# Designing a minibinder against a Desulfovibrionaceae NAD(P)H-dependent oxidoreductase

Target sequence: MNDTLHFLGISGSLRRQSRNTGLLRCAARSLPEGVSMDIADISDLPLYNEDMEKPASAARLIDQIRRADALVLACPEYNYSWAPALKNALDWPSREPGNKVLAGKPVAILGAGGGMGTSRSQYHVRQSCVCFDLRPLNKPEFFSNAFSASFDQDGNLVDDKLIAQVAAMMRALADWTRLVSGK

Starting binder sequence: RRLGLSVKSEEFDREFEAFLEAAAVVFPIDPFNEDNEDALALLRLFRENGGDAEATIRAWLAR

The predicted pose of the binder on its target:
């Protein structure tokens, strides 16, 4: 029995022409049957601060994550590590009682960066999944060059080989999600 | 729309990657960050200067 799945894409880049956001648009257009996907807007999410009353933007993101069966994380690489916006987008929900919003949630990880394809940033994300208790898909991996002609000037992925790889990852994530959650 | 068709995309991409990483040895540029303002400026100038690394750096420093 294959229940309908809902994915939530989160990009660590806030730039309008982001290739990481473009990867999420590609993913949303490459979903297997029975899967839907939204892309979160984290541009108004303030830096996590325990003294702060939960802002509306954080509450909205937490609700989107809670409702999602899996996350698709598009991971820029800043200084060999996380883009801060992406880490922040996971830090807010991680403080929910009992970690119930993140714990056990399947994740696909991909990225667009320089010549290393955000591989170091993605490794740091996987490292943090231990603490968040997220369930990352191990294979396939996806690394891409954001400065290449594989992306158009609006940030859309236009390279047929890479598009097929994103599609394969979405199928693998759907399978992984059904296995982990019993759906 | 597909700008890469006009510049022999794969060869140009390899040349820019090498150029950007070399520039990052000398200048404080993060060549792996798609949002790095200097990397984006250098890409634009590299395209405008037909892949001429010396002309690109000269133009970039003059801005």
């Amino acid at each position: 029995m294959n229940d309908t799945l809902h994915f939530l894409g989160i990009s660590g880049s806030l730039r309008r022409q982001s290739r990481n956001t473009g990867l999420l648009r590609c993913a949303a257009r490459s979903l297997p049957e029975g899967v839907s996907m939204d892309i979160a807007d984290i541009s108004d999410l303030p830096l996590y601060n325990e003294d702060m009353e939960k802002p509306a933007s954080a509450a909205r993101l937490i609700d989107q994550i809670r409702r999602a069966d899996a996350l698709v994380l598009a991971c820029p690489e800043y200084n060999y590590s996380w883009a801060p916006a992406l880490k922040n987008a996971l830090d807010w929900p991680s403080r929910e009682p009992g970690n119930k919003v993140l714990a056990g949630k399947p994740v696909a990880i991909l990225g667009a960066g320089g010549g290393m394809g955000t591989s170091r940033s993605q490794y740091h994300v996987r490292q943090s999944c231990v603490c968040f208790d997220l369930r990352p898909l191990n294979k396939p991996e996806f690394f891409s060059n954001a400065f290449s002609a594989s992306f158009d000037q609006d940030g859309n992925l236009v390279d047929d080989k890479l598009i097929a790889q994103v599609a394969a990852m979405m199928r693998a994530l759907a399978d992984w999600t059904r296995l982990v959650s019993g759906k | 729309r597909r700008l890469g068709l006009s510049v022999k995309s794969e060869e140009f991409d390899r040349e820019f990657e090498a150029f950007l990483e070399a520039a990052a040895v000398v200048f404080p540029i993060d060549p792996f960050n798609e949002d790095n303002e200097d990397a984006l400026a250098l890409l634009r100038l590299f395209r405008e200067n037909g892949g001429d690394a010396e002309a690109t750096i000269r133009a970039w420093l003059a801005r």

All structures and effects on binding are computed, and none has been tested experimentally.

## 1. G4L, P31R, F32Y and D35F

With G4L, P31R, F32Y and D35F, the binder is predicted to be far looser than the starting design, our first template. In the template, binder Asp35 forms a salt bridge with target Arg15 and hydrogen bonds with target Ser13 and Tyr78. Phenylalanine can make none of these, a plausible reason why the mutant has no reliable placement, though the other swaps may contribute.

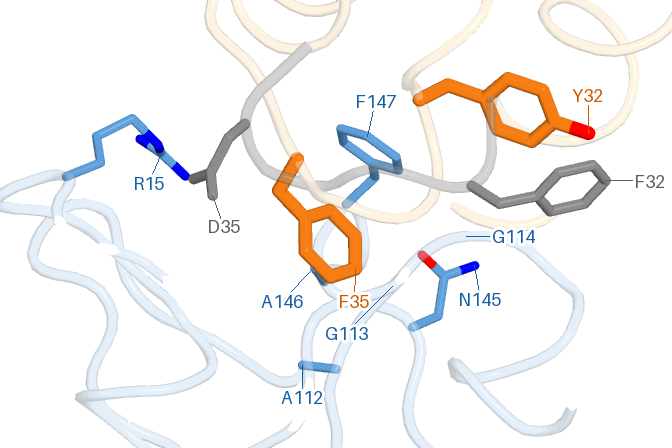
F32Y and D35F laid onto the template's pose near target Arg15, Gly114 and Phe147, with old side chains gray, new ones orange and target residues blue. These views use one predicted model apiece and draw its polar contacts as dashes; the text counts only contacts that most of the models share.

## 2. S9A, E21D, E34Q and L40M

What S9A, E21D, E34Q and L40M produce is much weaker predicted binding. Binder Glu34 normally pairs with target Arg15 and hydrogen-bonds to the target's Ser18, Asn20 and Arg19 backbone, while binder Leu40 rests against the same Arg15. Glutamine keeps glutamate's shape but lacks its charge, which may explain why this mutant docks so uncertainly. No swap is isolated, however.

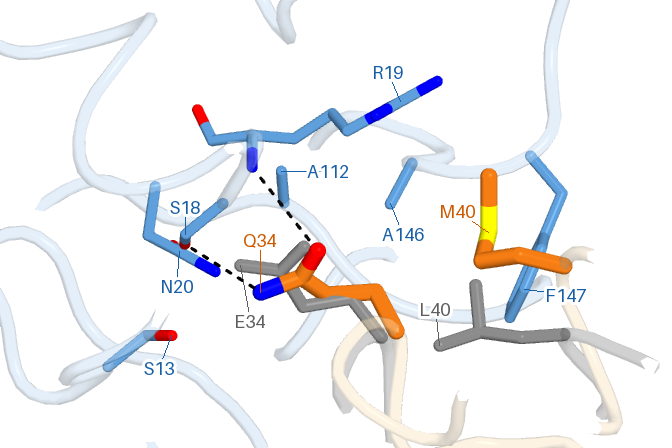
E34Q and L40M, with target Ser18, Arg19, Asn20 and Phe147.

## 3. N33K

For N33K, predicted binding to the target is far lower. Asn33, in the binder's central loop, lies against target Tyr78, and this swap alone leaves no convincing bound arrangement. A long, positive side chain probably suits this spot poorly.

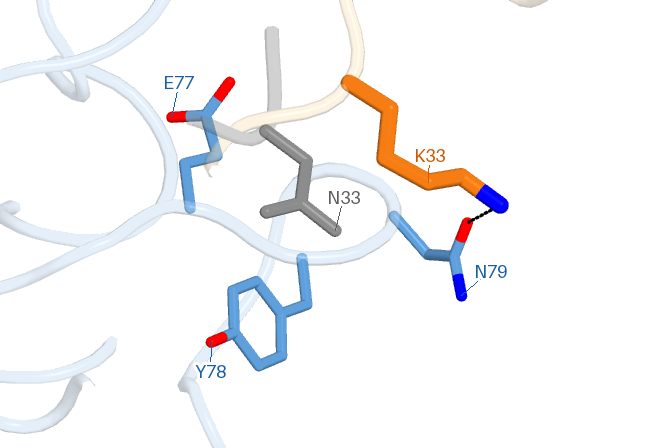
N33K beside target Glu77, Tyr78 and Asn79.

## 4. E17M

With E17M, the binder is expected to be on par with the template. Glu17, in the binder's first helix, touches target Gly115, whereas methionine lies against target Gly114, Asn145 and Phe147. A flexible, nonpolar side chain is a reasonable partner for an aromatic ring, but it brings no clear gain, and the template stays.

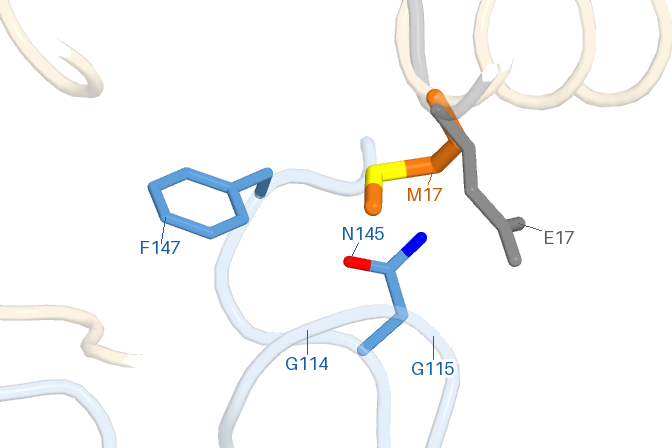
E17M with target Gly114, Gly115, Asn145 and Phe147.

## 5. L5I, E10P, E17M and F32N

Together, L5I, E10P, E17M and F32N produce tighter predicted binding. Binder Phe32 sits against target Tyr80, Gly114, Met116 and Arg120. Its replacement, Asn32, keeps the backbone hydrogen bond to target Gly114, touches target Glu77 and adds a hydrogen bond to target Arg120. A small polar group may suit these charged neighbors better than a ring does.

Binder Met17 repeats its contacts from mutant 4, and binder positions 5 and 10 make no lasting contact. Since E17M alone is neutral, F32N is a tempting explanation, but the credit belongs to the combination. All four swaps enter the template.

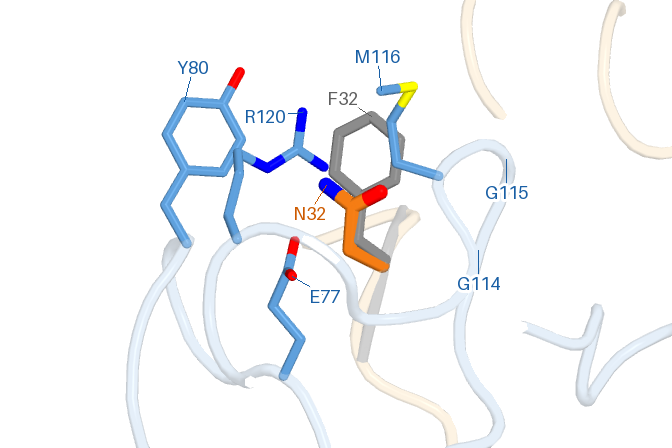
F32N among target Glu77, Tyr80, Gly114, Met116 and Arg120.

## 6. D13E

For D13E, computed binding is lower. Asp13, in the binder's first helix, touches target Ser148 and hydrogen-bonds to the backbone of target Ala149. Glutamate keeps the touch but loses the bond. The charge is unchanged, so the extra methylene probably carries the carboxylate out of position.

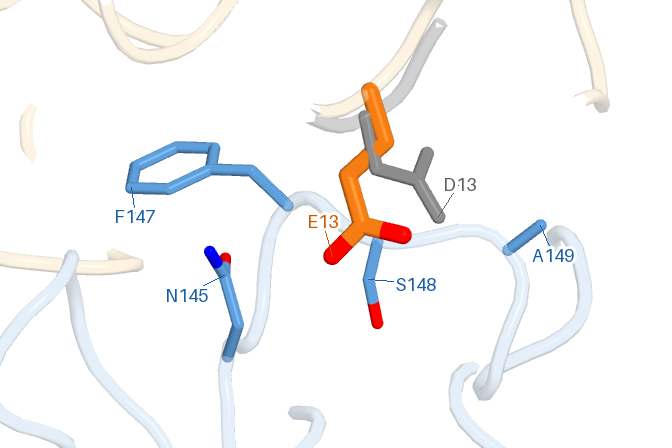
D13E near target Phe147, Ser148 and Ala149.

## 7. I57L

The I57L mutant is predicted to bind about as well as the template. Neither side chain engages the target from this position in the binder's third helix, and the two are similar in size and hydrophobicity. The template keeps Ile57.

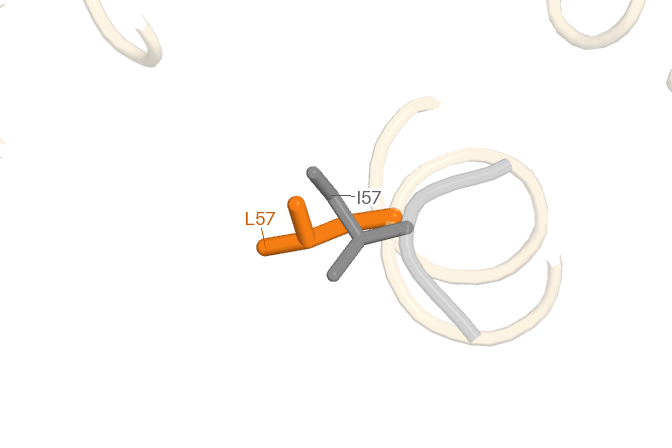
I57L, with no target residue close enough to draw.

## 8. D30L

What D30L produces is much weaker modeled binding. Asp30, in the binder's central loop, hydrogen-bonds to the backbone of target Asn79. Leucine's side chain cannot do so, and the mutant finds no dependable position on the target. This suggests that the aspartate helps anchor or shape the loop.

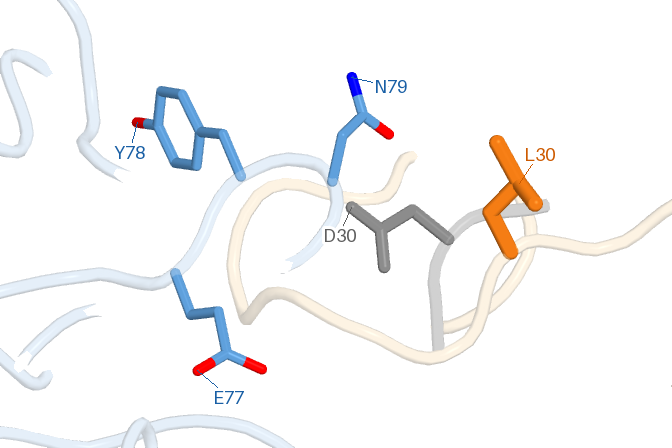
D30L near target Glu77, Tyr78 and Asn79.

## 9. K8Y, D13E, P31L and N33H

For K8Y, D13E, P31L and N33H, expected binding is far lower. The complex is too uncertain to reveal new contacts. D13E is already unfavorable alone, and N33H alters the binder residue lying against target Tyr78. Binder Lys8 and Pro31 only graze the target, although losing the proline could loosen the loop.

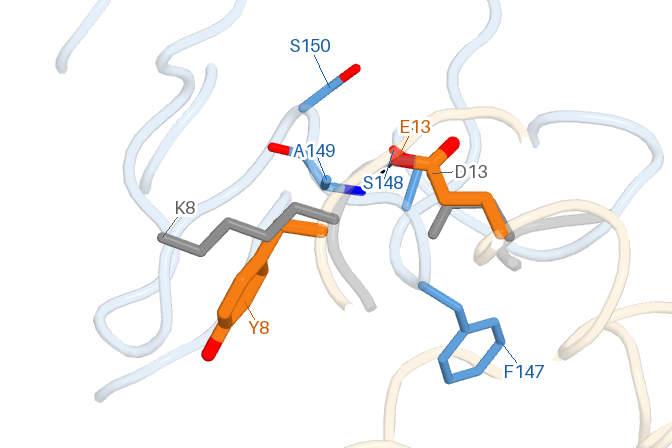
D13E and K8Y with target Ser148, Ala149 and Ser150.

## 10. E34L

With E34L, the binder is predicted to be far looser than the template. Leucine cannot replace binder Glu34's salt bridge to target Arg15 or its side-chain hydrogen bonds around target Ser18, Arg19 and Asn20, and no trustworthy complex emerges. This single swap supports the inference from mutant 2 that this polar site favors a carboxylate.

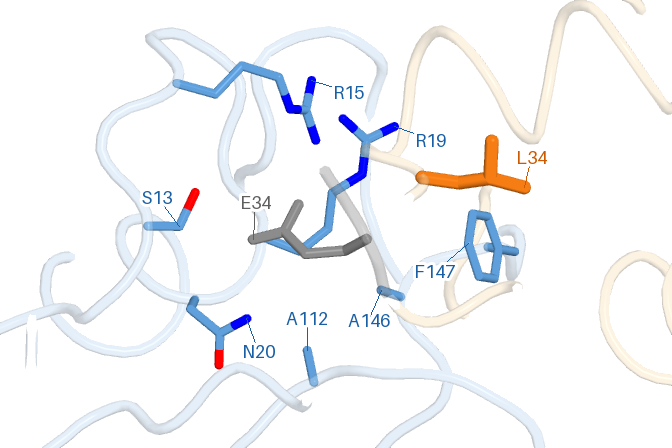
E34L laid onto the template's pose near target Arg15, Arg19 and Asn20.

## 11. K8N, N32D, N33D and A59R

K8N, N32D, N33D and A59R leave predicted binding essentially unaltered. Binder Asp32 retains the backbone bond to target Gly114 and turns the hydrogen bond with target Arg120 into a salt bridge. It also puts negative charge beside target Glu77, so attraction and repulsion may cancel.

Binder Asp33 lies against target Tyr78 as asparagine does. Binder position 8 still only brushes target Ala149, and position 59 makes no lasting contact. None of these swaps is kept.

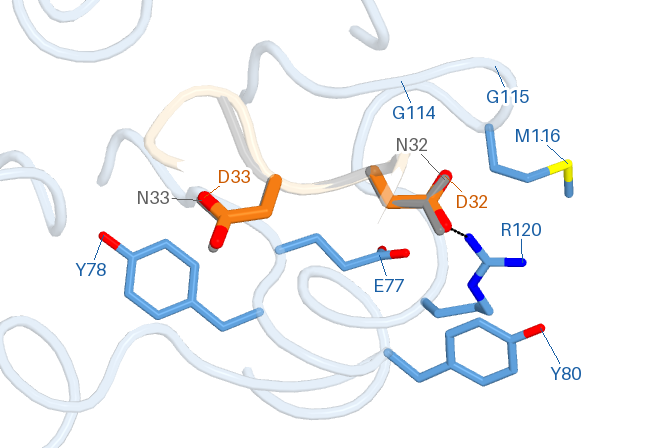
N32D and N33D with target Glu77, Tyr78, Gly114 and Arg120.

## 12. P31W, D35L, A39E and R47P

For P31W, D35L, A39E and R47P, modeled binding is far lower. The mutant cannot be placed reliably, and there are several possible causes. D35L removes the carboxylate that engages target Ser13, Arg15 and Tyr78, while A39E adds charge where binder Ala39 meets target Phe147. P31W could crowd the binder's loop, and R47P could distort its second helix.

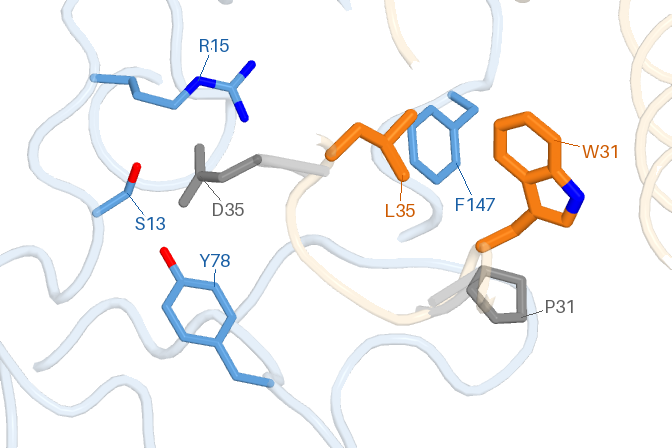
D35L and P31W with target Ser13, Arg15, Tyr78 and Phe147.

## 13. A59L

With A59L, the binder is predicted to be tighter than the template. Neither alanine nor leucine makes sustained contact with the target from this site in the binder's third helix, so the contacts do not explain the gain. An effect on the binder's own fold is possible. Leu59 joins the template.

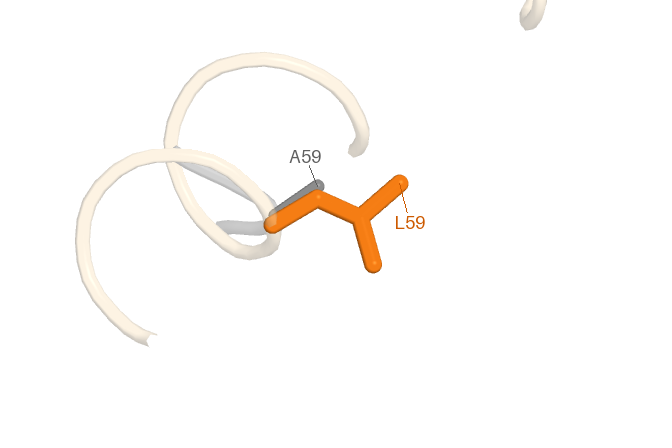
A59L, with no target residue near enough to show.

## 14. D30L

Made on the updated template, D30L again produces much weaker predicted binding. Binder Asp30's side-chain bond to the target Asn79 backbone is no longer possible, and the docking is again uncertain. Binder Leu59 evidently does not compensate.

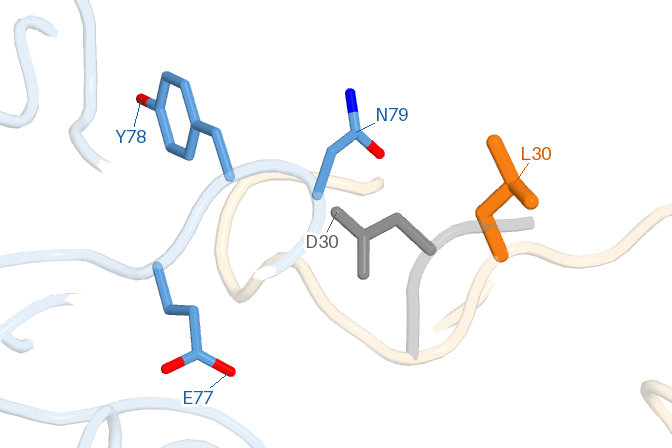
D30L alongside target Glu77, Tyr78 and Asn79.

## 15. L61R

For L61R, computed binding is about steady. This position in the binder's third helix has no persistent target contact with either side chain. Elsewhere, binder Asp35 gains packing against target Arg15, without evident benefit. The template keeps Leu61.

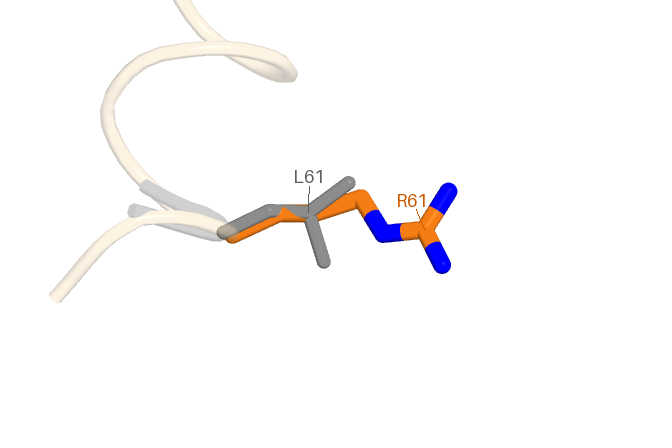
L61R, with no target residue within drawing range.

## 16. D13E, D30E, D35Q and L40I

With D13E, D30E, D35Q and L40I, the binder is expected to be far looser than the template. Binder Asp13 and Asp30, which both bond to target backbone, are lengthened. Binder Asp35 loses the charge that pairs with target Arg15, and L40I reshapes another neighbor of that arginine. No clear binding mode remains. Even conservative swaps can apparently upset precise geometry, although their separate shares are unknown.

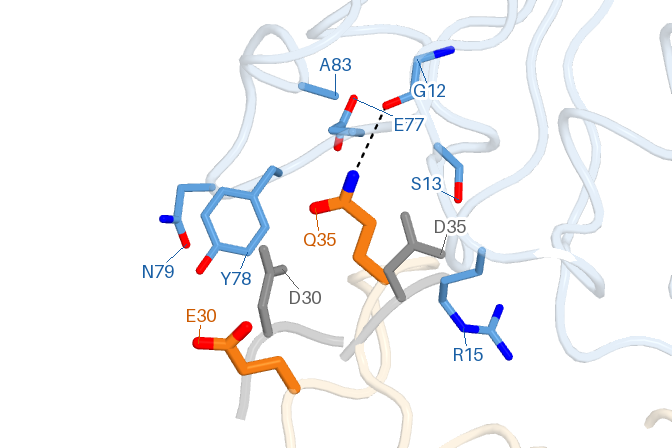
D35Q and D30E with target Ser13, Arg15, Tyr78 and Asn79.

## The resulting design

The best design is mutant 13, which carries L5I, E10P, E17M, F32N and A59L. It has a confidently modeled interface and is predicted to bind far better than the start.

Final binder sequence: RRLGISVKSPEFDREFMAFLEAAAVVFPIDPNNEDNEDALALLRLFRENGGDAEATIRLWLAR

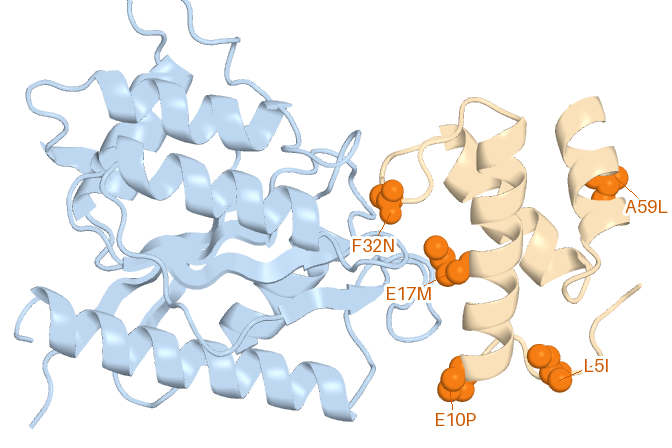
The whole final complex, with the target pale blue, the binder pale orange and side chains that differ from the start as orange spheres.

## What this target wants from a binder

The predictions favor a polar, acidic central loop. Binder Glu34 engages target Arg15 and the Ser18 to Asn20 stretch, and binder Asp30 holds the target Asn79 backbone. Leucine at either position is strongly disfavored. Binder Asp35 also appears important, though it is only ever changed alongside other residues.

Binder position 33 accepts asparagine or aspartate against target Tyr78, but not lysine. Binder position 32, between target Glu77 and Arg120, accommodates the same two small polar residues, with its backbone bonded to target Gly114.

On the binder's helices, the predictions favor the short Asp13 for bonding to the target Ala149 backbone. Nonpolar binder residues Phe16, Met17, Leu20, Ala39 and Leu43 surround target Phe147, although most are never varied. Away from the interface, leucine is favored over alanine at binder position 59, for unclear reasons. Above all, the predictions argue against stripping the loop of its carboxylates, placing lysine at position 33 or lengthening Asp13.